The binder covers a mostly helical surface of the HemN C-terminal domain-containing protein from Crenobacter, where small and hydrophobic side chains lie beside acidic ones. It is a 119-residue nanobody (VHH), and numbering is sequential along each chain. All structures and binding outcomes described here are computational predictions, and none comes from an assay.

Target sequence: MPYFVDTLIAGQQRPDEATRLRRQKFTLALLEALDECAVHGMPATLFINACTPYGLRPPDAERFLAELTGQGLIAACEGTLKITLAGQHQRAQLAAHLS

Starting binder: EVQLVESGGGVVQPGGSLRLSCAASGSIRGRLALAWYRQAPGKQRELVALILSNGLTISADSVKGRFTISRVNAKDTVYLQMNSLRPEDTALYYCYMTQRRRGVVSGYWGQGTLVTVSS

A model of the two together, with the target as the first chain:
């Protein structure tokens, strides 16, 4: 089953370097958004809606959210998303790598 | 220390428009997210709209297509344009901003401006 990020690249089964870079930039953008909202977090429904301009329909956005949660980069409680310490570390590493 | 002052609230009929403003009382280095929250009588405070440092805007479903958040950095001001107002939009509206210093994100609240939508 292709990962939801791979769906963004028109069905490729193995992401090439350009595909991996786009996923990294997308991940960074979302972690930065959650970091900017760290004090109060972000409602999960708003996160899903924020993904639409990037071409992610709600089911794909939900899978991406589950992937980040499974990696321990974000946490969900009662419908609110917050970045974790691991997520803040990953944000900083991605920001440095992609600068 | 940052202080936020909201203005632009008032009484308006259903279908009308209002523009809320929030001005910071000083220059804020590292200002990140800017947001509007609201609290209706008997309800919990809820996020209405936010604008991130990269310009991305996010709005609650209940106001999507009707409210627009914007920022003018030269004036240190965030705005909420409220169109097609409904009675359920009646609430105290709060400005909220975050700032990063030395890796720490802190949040600041305004005192609120009242919006009443009634016939």
């Amino acid at each position: 089953m292709p990962y939801f990020v791979d769906t963004l690249i028109a069905g490729q089964q193995r992401p090439d370097e350009a595909t991996r870079l786009r996923r990294q930039k997308f991940t960074l953008a979302l972690l930065e958004a959650l970091d900017e909202c760290a004090v109060h977090g972000m409602p999960a429904t708003l996160f899903i809606n924020a993904c639409t301009p990037y071409g992610l329909r709600p089911p794909d956005a939900e899978r991406f959210l589950a992937e980040l949660t499974g990696q321990g980069l974000i946490a969900a409680c009662e419908g609110t998303l917050k970045i974790t310490l691991a997520g803040q570390h990953q944000r900083a590493q991605l920001a440095a790598h992609l600068s | 220390e940052v202080q936020l002052v909201e203005s632009g609230g008032g009484v308006v009929q259903p279908g009308g428009s209002l523009r809320l403003s929030c001005a910071a009382s000083g220059s804020i280095r590292g200002r990140l997210a800017l947001a509007w929250y609201r609290q209706a009588p008997g309800k919990q405070r809820e996020l209405v709209a936010l604008i991130l440092s990269n310009g991305l805007t996010i709005s609650a479903d209940s106001v999507k297509g009707r409210f627009t958040i914007s920022r003018v950095n030269a004036k240190d001001t965030v705005y909420l344009q409220m169109n097609s107002l409904r009675p359920e939009d009646t609430a105290l509206y709060y400005c909220y901003m975050t700032q990063r210093r030395r890796g720490v994100v802190s949040g600041y609240w305004g005192q609120g401006t009242l919006v009443t939508v009634s016939s």

In the starting model, binder Leu32, Ala33, Leu52, Ser53 and Thr98 gather around target Glu36. Binder Leu47 and Ile58 meet target Leu46, while binder Tyr96 and Trp109 lie against target His40. Every substitution is made in the binder and compared with the baseline, the best design up to that point.

## Design 1: A33M+I58V

Carrying A33M+I58V, the binder is predicted to bind better than the starting sequence. In CDR1, Met33 keeps alanine's contact with target Glu36 and extends to Cys37, which binder Leu50 relinquishes. In CDR2, the smaller Val58 loses target Met42 but retains Leu46 and Ala50. Binder Leu47 and Leu56 also gain target Pro43 and Pro53, respectively. Neither substitution can be credited alone, and both enter the baseline.

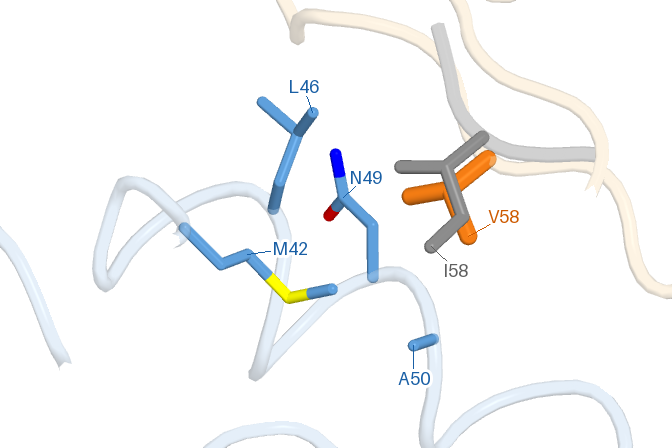
I58V beside target Met42, Leu46, Asn49 and Ala50, with the old side chain gray, the new one orange and target residues blue. The close-ups each come from a single predicted structure, whose polar contacts are dashed; the text follows the consensus of the predictions, so the two can differ.

## Design 2: L50W+V105F

With L50W+V105F, modelled binding drops sharply. In the baseline, binder Leu50 (CDR2) grazes target Cys37, Met42 and Leu46, and binder Val105 (CDR3) rests on target Ala38. The variant cannot be placed reliably, so crowding by either aromatic ring is only an inference. The pair is discarded.

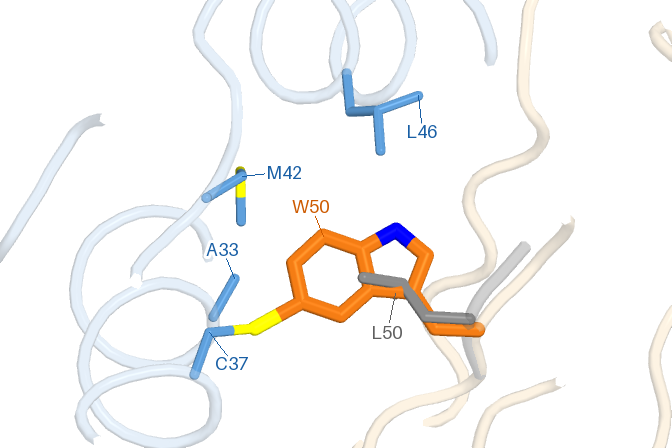
L50W with target Ala33, Cys37, Met42 and Leu46.

## Design 3: V105I

What V105I produces is tighter predicted binding. Valine reaches only target Ala38, whereas isoleucine also meets Glu36 and Val39. The added carbon probably covers more of this helix while preserving valine's branched shape. Ile105 is carried forward.

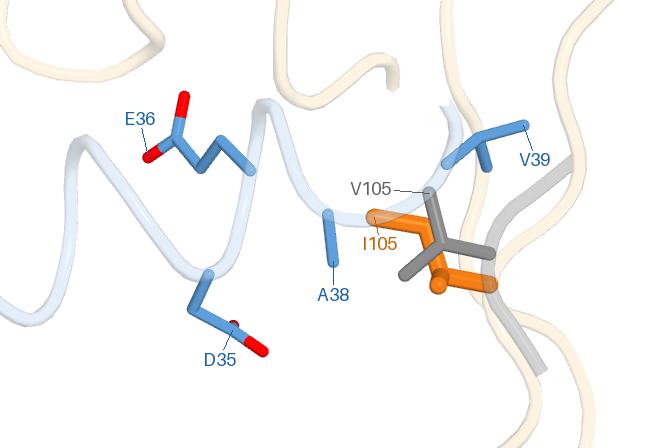
V105I with target Asp35, Glu36, Ala38 and Val39.

## Design 4: M33P+S106D

A binder carrying M33P+S106D is expected to bind far worse than the baseline. Binder Met33 lies against target Glu36 and Cys37, and Ser106 (CDR3) brushes target Val39, but no dependable arrangement emerges for their replacements. Proline may distort the backbone, or aspartate may be unwelcome near an acidic helix. Neither is kept.

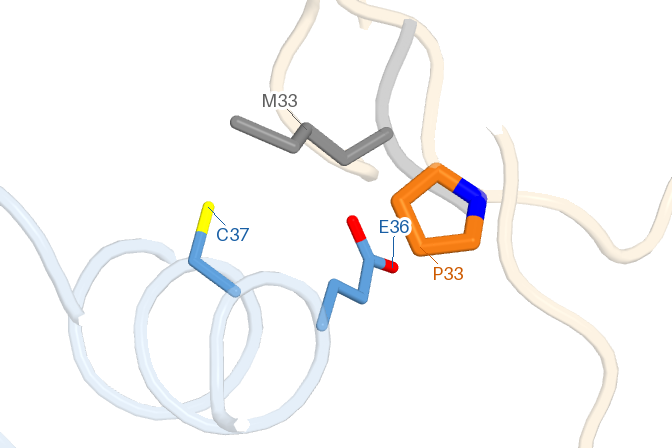
M33P with target Glu36 and Cys37.

## Design 5: V58M+I105Y

On introducing V58M+I105Y, computed binding falls steeply. Binder Met58 trades target Asn49 for Met42, while Tyr105 gives up target Glu36 and hydrogen-bonds to Asp35. Binder Leu56 loses target Pro53, and binder Ser59 loses its backbone hydrogen bond to target Asn49. The larger side chains may displace neighbouring CDR2 contacts, and the baseline stands.

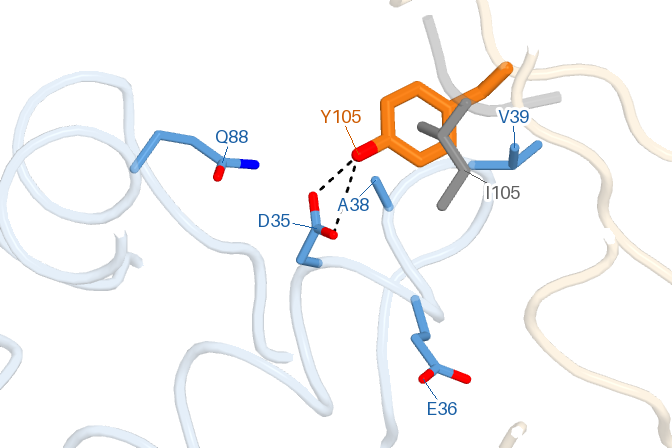
I105Y with target Asp35, Glu36, Ala38, Val39 and Gln88.

## Design 6: L50R

L50R yields much weaker predicted binding. Binder Leu50 makes a hydrophobic contact with target Leu46, and the arginine variant has no trustworthy placement. Together with the earlier tryptophan variant, this suggests a site with little room, where burying a charge would add to the cost. Leucine stays.

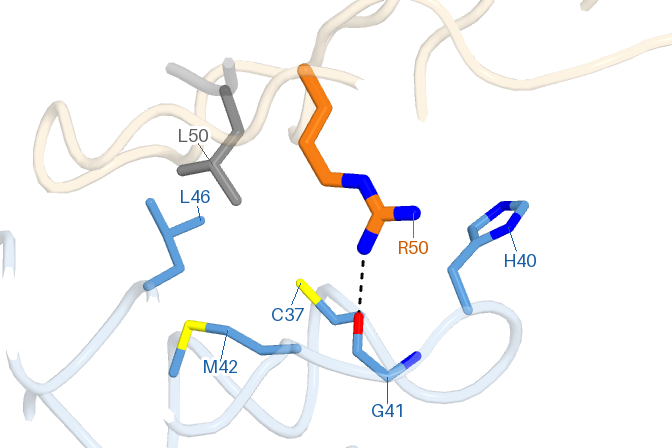
L50R with target Cys37, His40, Met42 and Leu46.

## Design 7: L56N

Carrying L56N, the binder is modelled as binding far worse. Leu56 sits against the ring of target Pro53, whereas asparagine only skims Tyr54. Binder Ile105 also loses target Glu36. A polar amide is probably a poor replacement for leucine on this nonpolar patch, and it is not adopted.

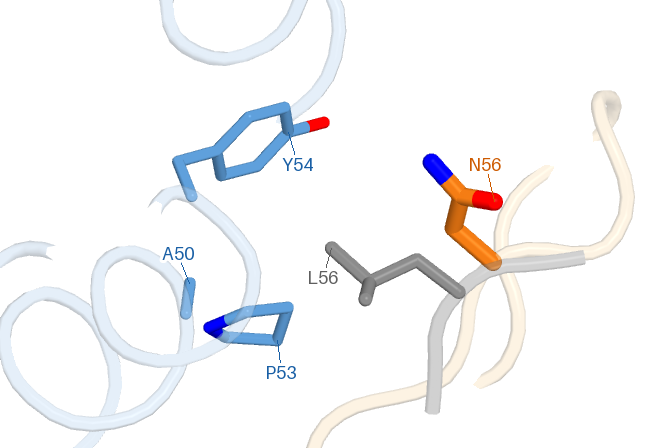
L56N with target Ala50, Pro53 and Tyr54.

## Design 8: L56R+Y96L

With L56R+Y96L, predicted binding drops heavily. The substitutions replace the binder's leucine at target Pro53 and its CDR3 tyrosine at target His40, leaving the complex without a reliable geometry. Losing either the nonpolar contact or the aromatic ring could be responsible. Both are set aside.

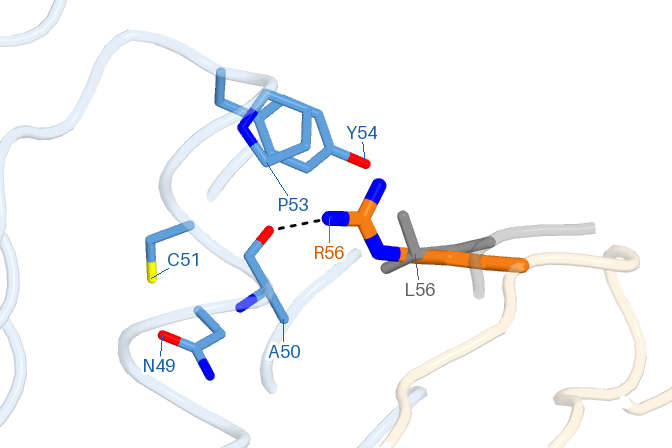
L56R with target Asn49, Ala50, Pro53 and Tyr54.

## Design 9: I105W

The result of I105W is much weaker computed binding. Tryptophan retains target Glu36 and Ala38 but exchanges Val39 for Asp35. Since the phenylalanine and tyrosine variants also fare poorly, this position appears to suit a compact aliphatic side chain better than a ring. Isoleucine remains.

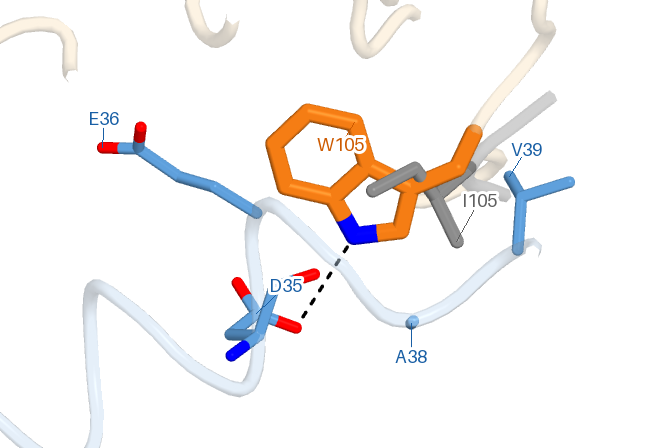
I105W with target Asp35, Glu36, Ala38 and Val39.

## Design 10: L50W+L52D

Carrying L50W+L52D, the binder is predicted to bind far less well. Baseline Leu50 meets target Leu46, and Leu52 (CDR2) meets target Ala33 and Glu36. The variant's position is unresolved, but aspartate would plausibly repel Glu36, and tryptophan may again be too large. The baseline is unchanged.

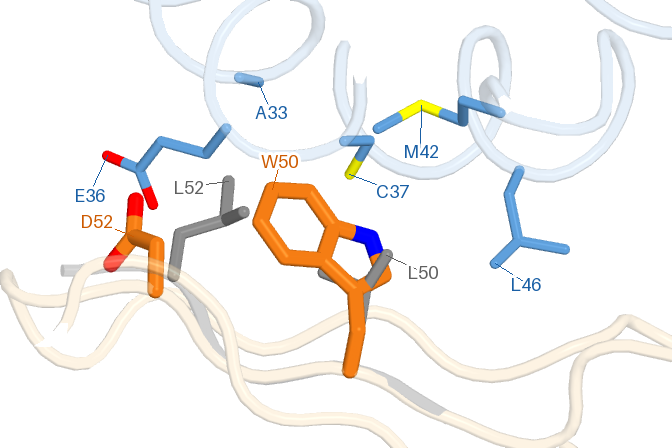
L50W+L52D laid onto the baseline pose, with target Ala33, Glu36, Cys37, Met42 and Leu46.

## Design 11: S53Y+S59N

When S53Y+S59N is tried in CDR2, modelled binding declines. Binder Tyr53 preserves the backbone hydrogen bond to target Glu36 but lacks serine's side-chain bond. Binder Asn59 loses the backbone hydrogen bond to target Asn49, only lightly touching it and Leu46. Either loss could account for the decline, and the pair is dropped.

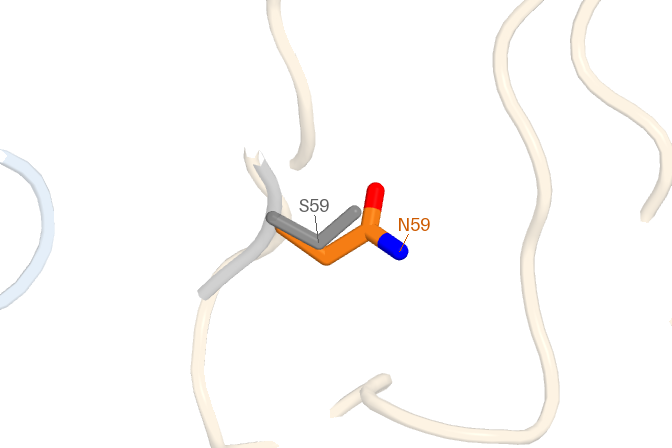
S59N, with no target residue close enough to be drawn.

## Design 12: R29E+S53R

R29E+S53R produces tighter predicted binding. Binder position 29 (CDR1) has no persistent target contact with either side chain. Binder Arg53 keeps the backbone hydrogen bond to target Glu36, lies along that residue and replaces serine's side-chain bond with a salt bridge. Charge pairing is a plausible explanation, although it is not tested alone. Both substitutions join the baseline.

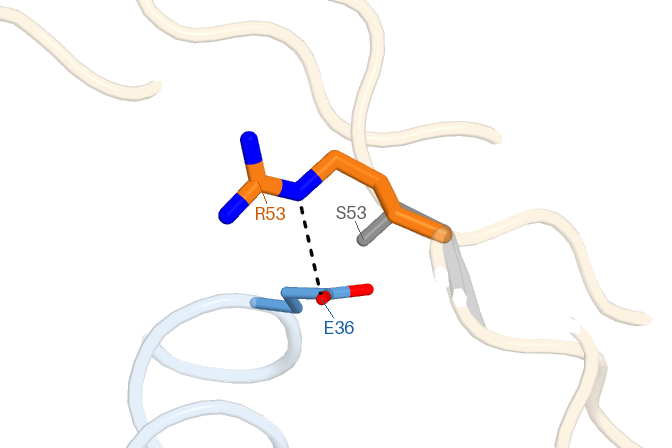
S53R with target Glu36.

## Design 13: L32T+I105L

Carrying L32T+I105L, the binder is expected to bind much worse. Thr32 (CDR1) still meets target Glu36, and Leu105 meets target Ala38 and Val39, as isoleucine does in the current baseline. Only the packing of binder Arg53 against Glu36 is lost, so the contacts do little to explain a drop this large. Neither substitution is retained.

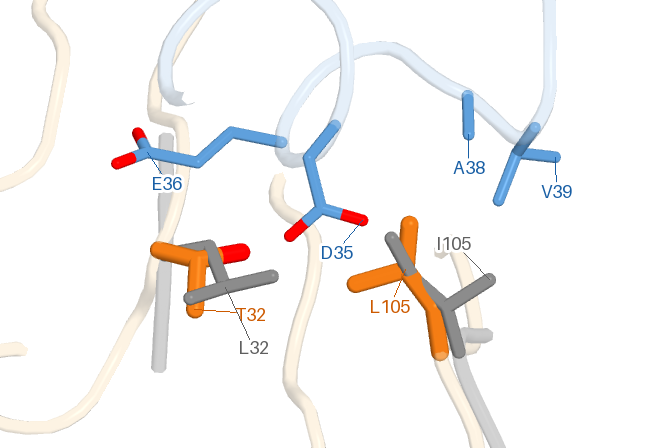
L32T+I105L with target Asp35, Glu36, Ala38 and Val39.

## Design 14: N54S

With N54S, computed binding falls markedly. Binder Asn54 (CDR2) has only a glancing contact with target Tyr54, and serine has no lasting one. However, binder Leu47 and Leu50 both lose target Leu46, and binder Leu56 loses target Pro53. Asparagine may therefore support the loop shape that positions these leucines, and it stays.

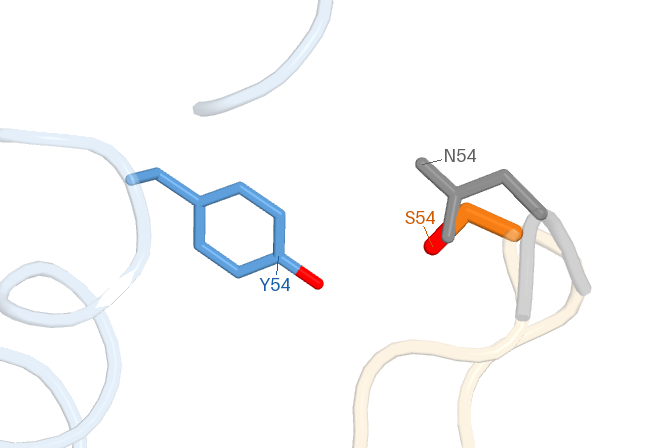
Binder N54S with target Tyr54.

## Design 15: L52A+L56I

What L52A+L56I gives is far weaker predicted binding, with no reliable placement on the target. Alanine removes most of the binder side chain that meets target Ala33 and Glu36, and isoleucine reshapes the one at target Pro53. Their effects cannot be separated, and both leucines are kept.

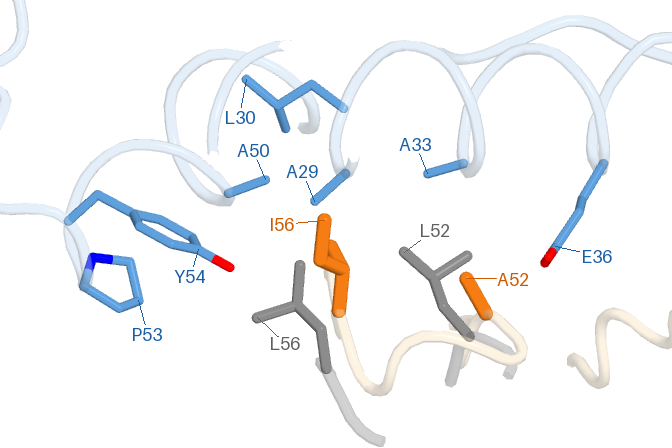
L52A+L56I with target Ala33, Glu36, Ala50, Pro53 and Tyr54.

## Design 16: I28T+T57P

Carrying I28T+T57P, the binder is predicted to bind better. Neither position 28 (CDR1) nor position 57 (CDR2) contacts the target consistently, before or after. Binder Arg53 loses its packing against target Glu36, and binder Tyr96 loses a hydrogen bond to target His40. The contacts do not explain the gain, although proline might stiffen CDR2. Both substitutions are retained.

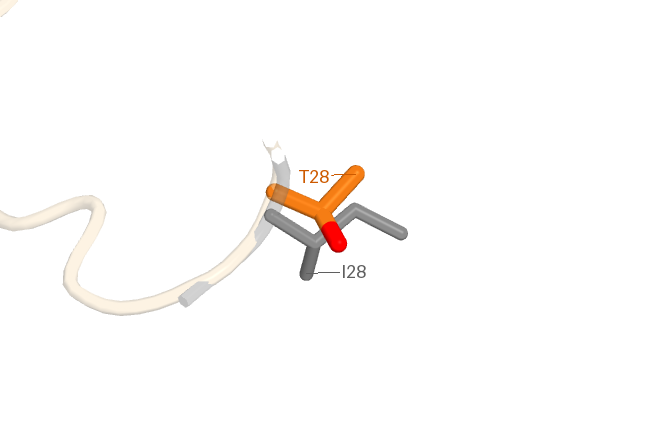
I28T, with no target residue close enough to be drawn.

## Final design

The best design overall is design 16, which carries I28T+R29E+A33M+S53R+T57P+I58V+V105I. It is predicted to bind far better than the starting nanobody, and its interface is modelled with confidence.

Final binder: EVQLVESGGGVVQPGGSLRLSCAASGSTEGRLMLAWYRQAPGKQRELVALILRNGLPVSADSVKGRFTISRVNAKDTVYLQMNSLRPEDTALYYCYMTQRRRGVISGYWGQGTLVTVSS

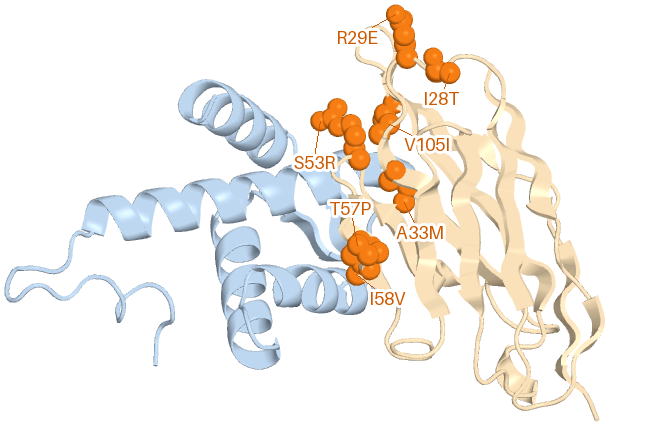
The final complex, with the target pale blue, the binder pale orange and side chains that differ from the start as orange spheres.

## What the predictions favor

Target Glu36 is the hub of the interface. The predictions favor surrounding it with hydrophobic binder residues (Leu32, Met33, Leu52 and Ile105), with hydrogen bonds from Thr98 and the backbone of position 53. Arginine at 53 accompanies a gain, although its salt bridge is absent from the final model. Nearby, binder Arg100 pairs with target Asp35 despite lying close to the like charge of target Arg91, and binder Tyr96 rests against target His40.

Along target Pro43, Leu46, Ala50 and Pro53, the models favor moderately sized aliphatic side chains: binder Leu47, Leu50, Leu56 and Val58. Binder Ser59 and Asp61 add hydrogen bonds to target Asn49, and binder Asn54 matters despite little direct contact. At target Ala38 and Val39, isoleucine is the best residue tested at binder position 105.

The clearest substitutions to avoid, each tested alone, are arginine at binder position 50, serine at 54, asparagine at 56 and tryptophan at 105. Paired substitutions also caution against tryptophan at 50, proline at 33, other rings at 105 and a small or acidic residue at 52. Overall, the predictions favor close-fitting hydrophobic side chains and an intact CDR2 shape over added bulk.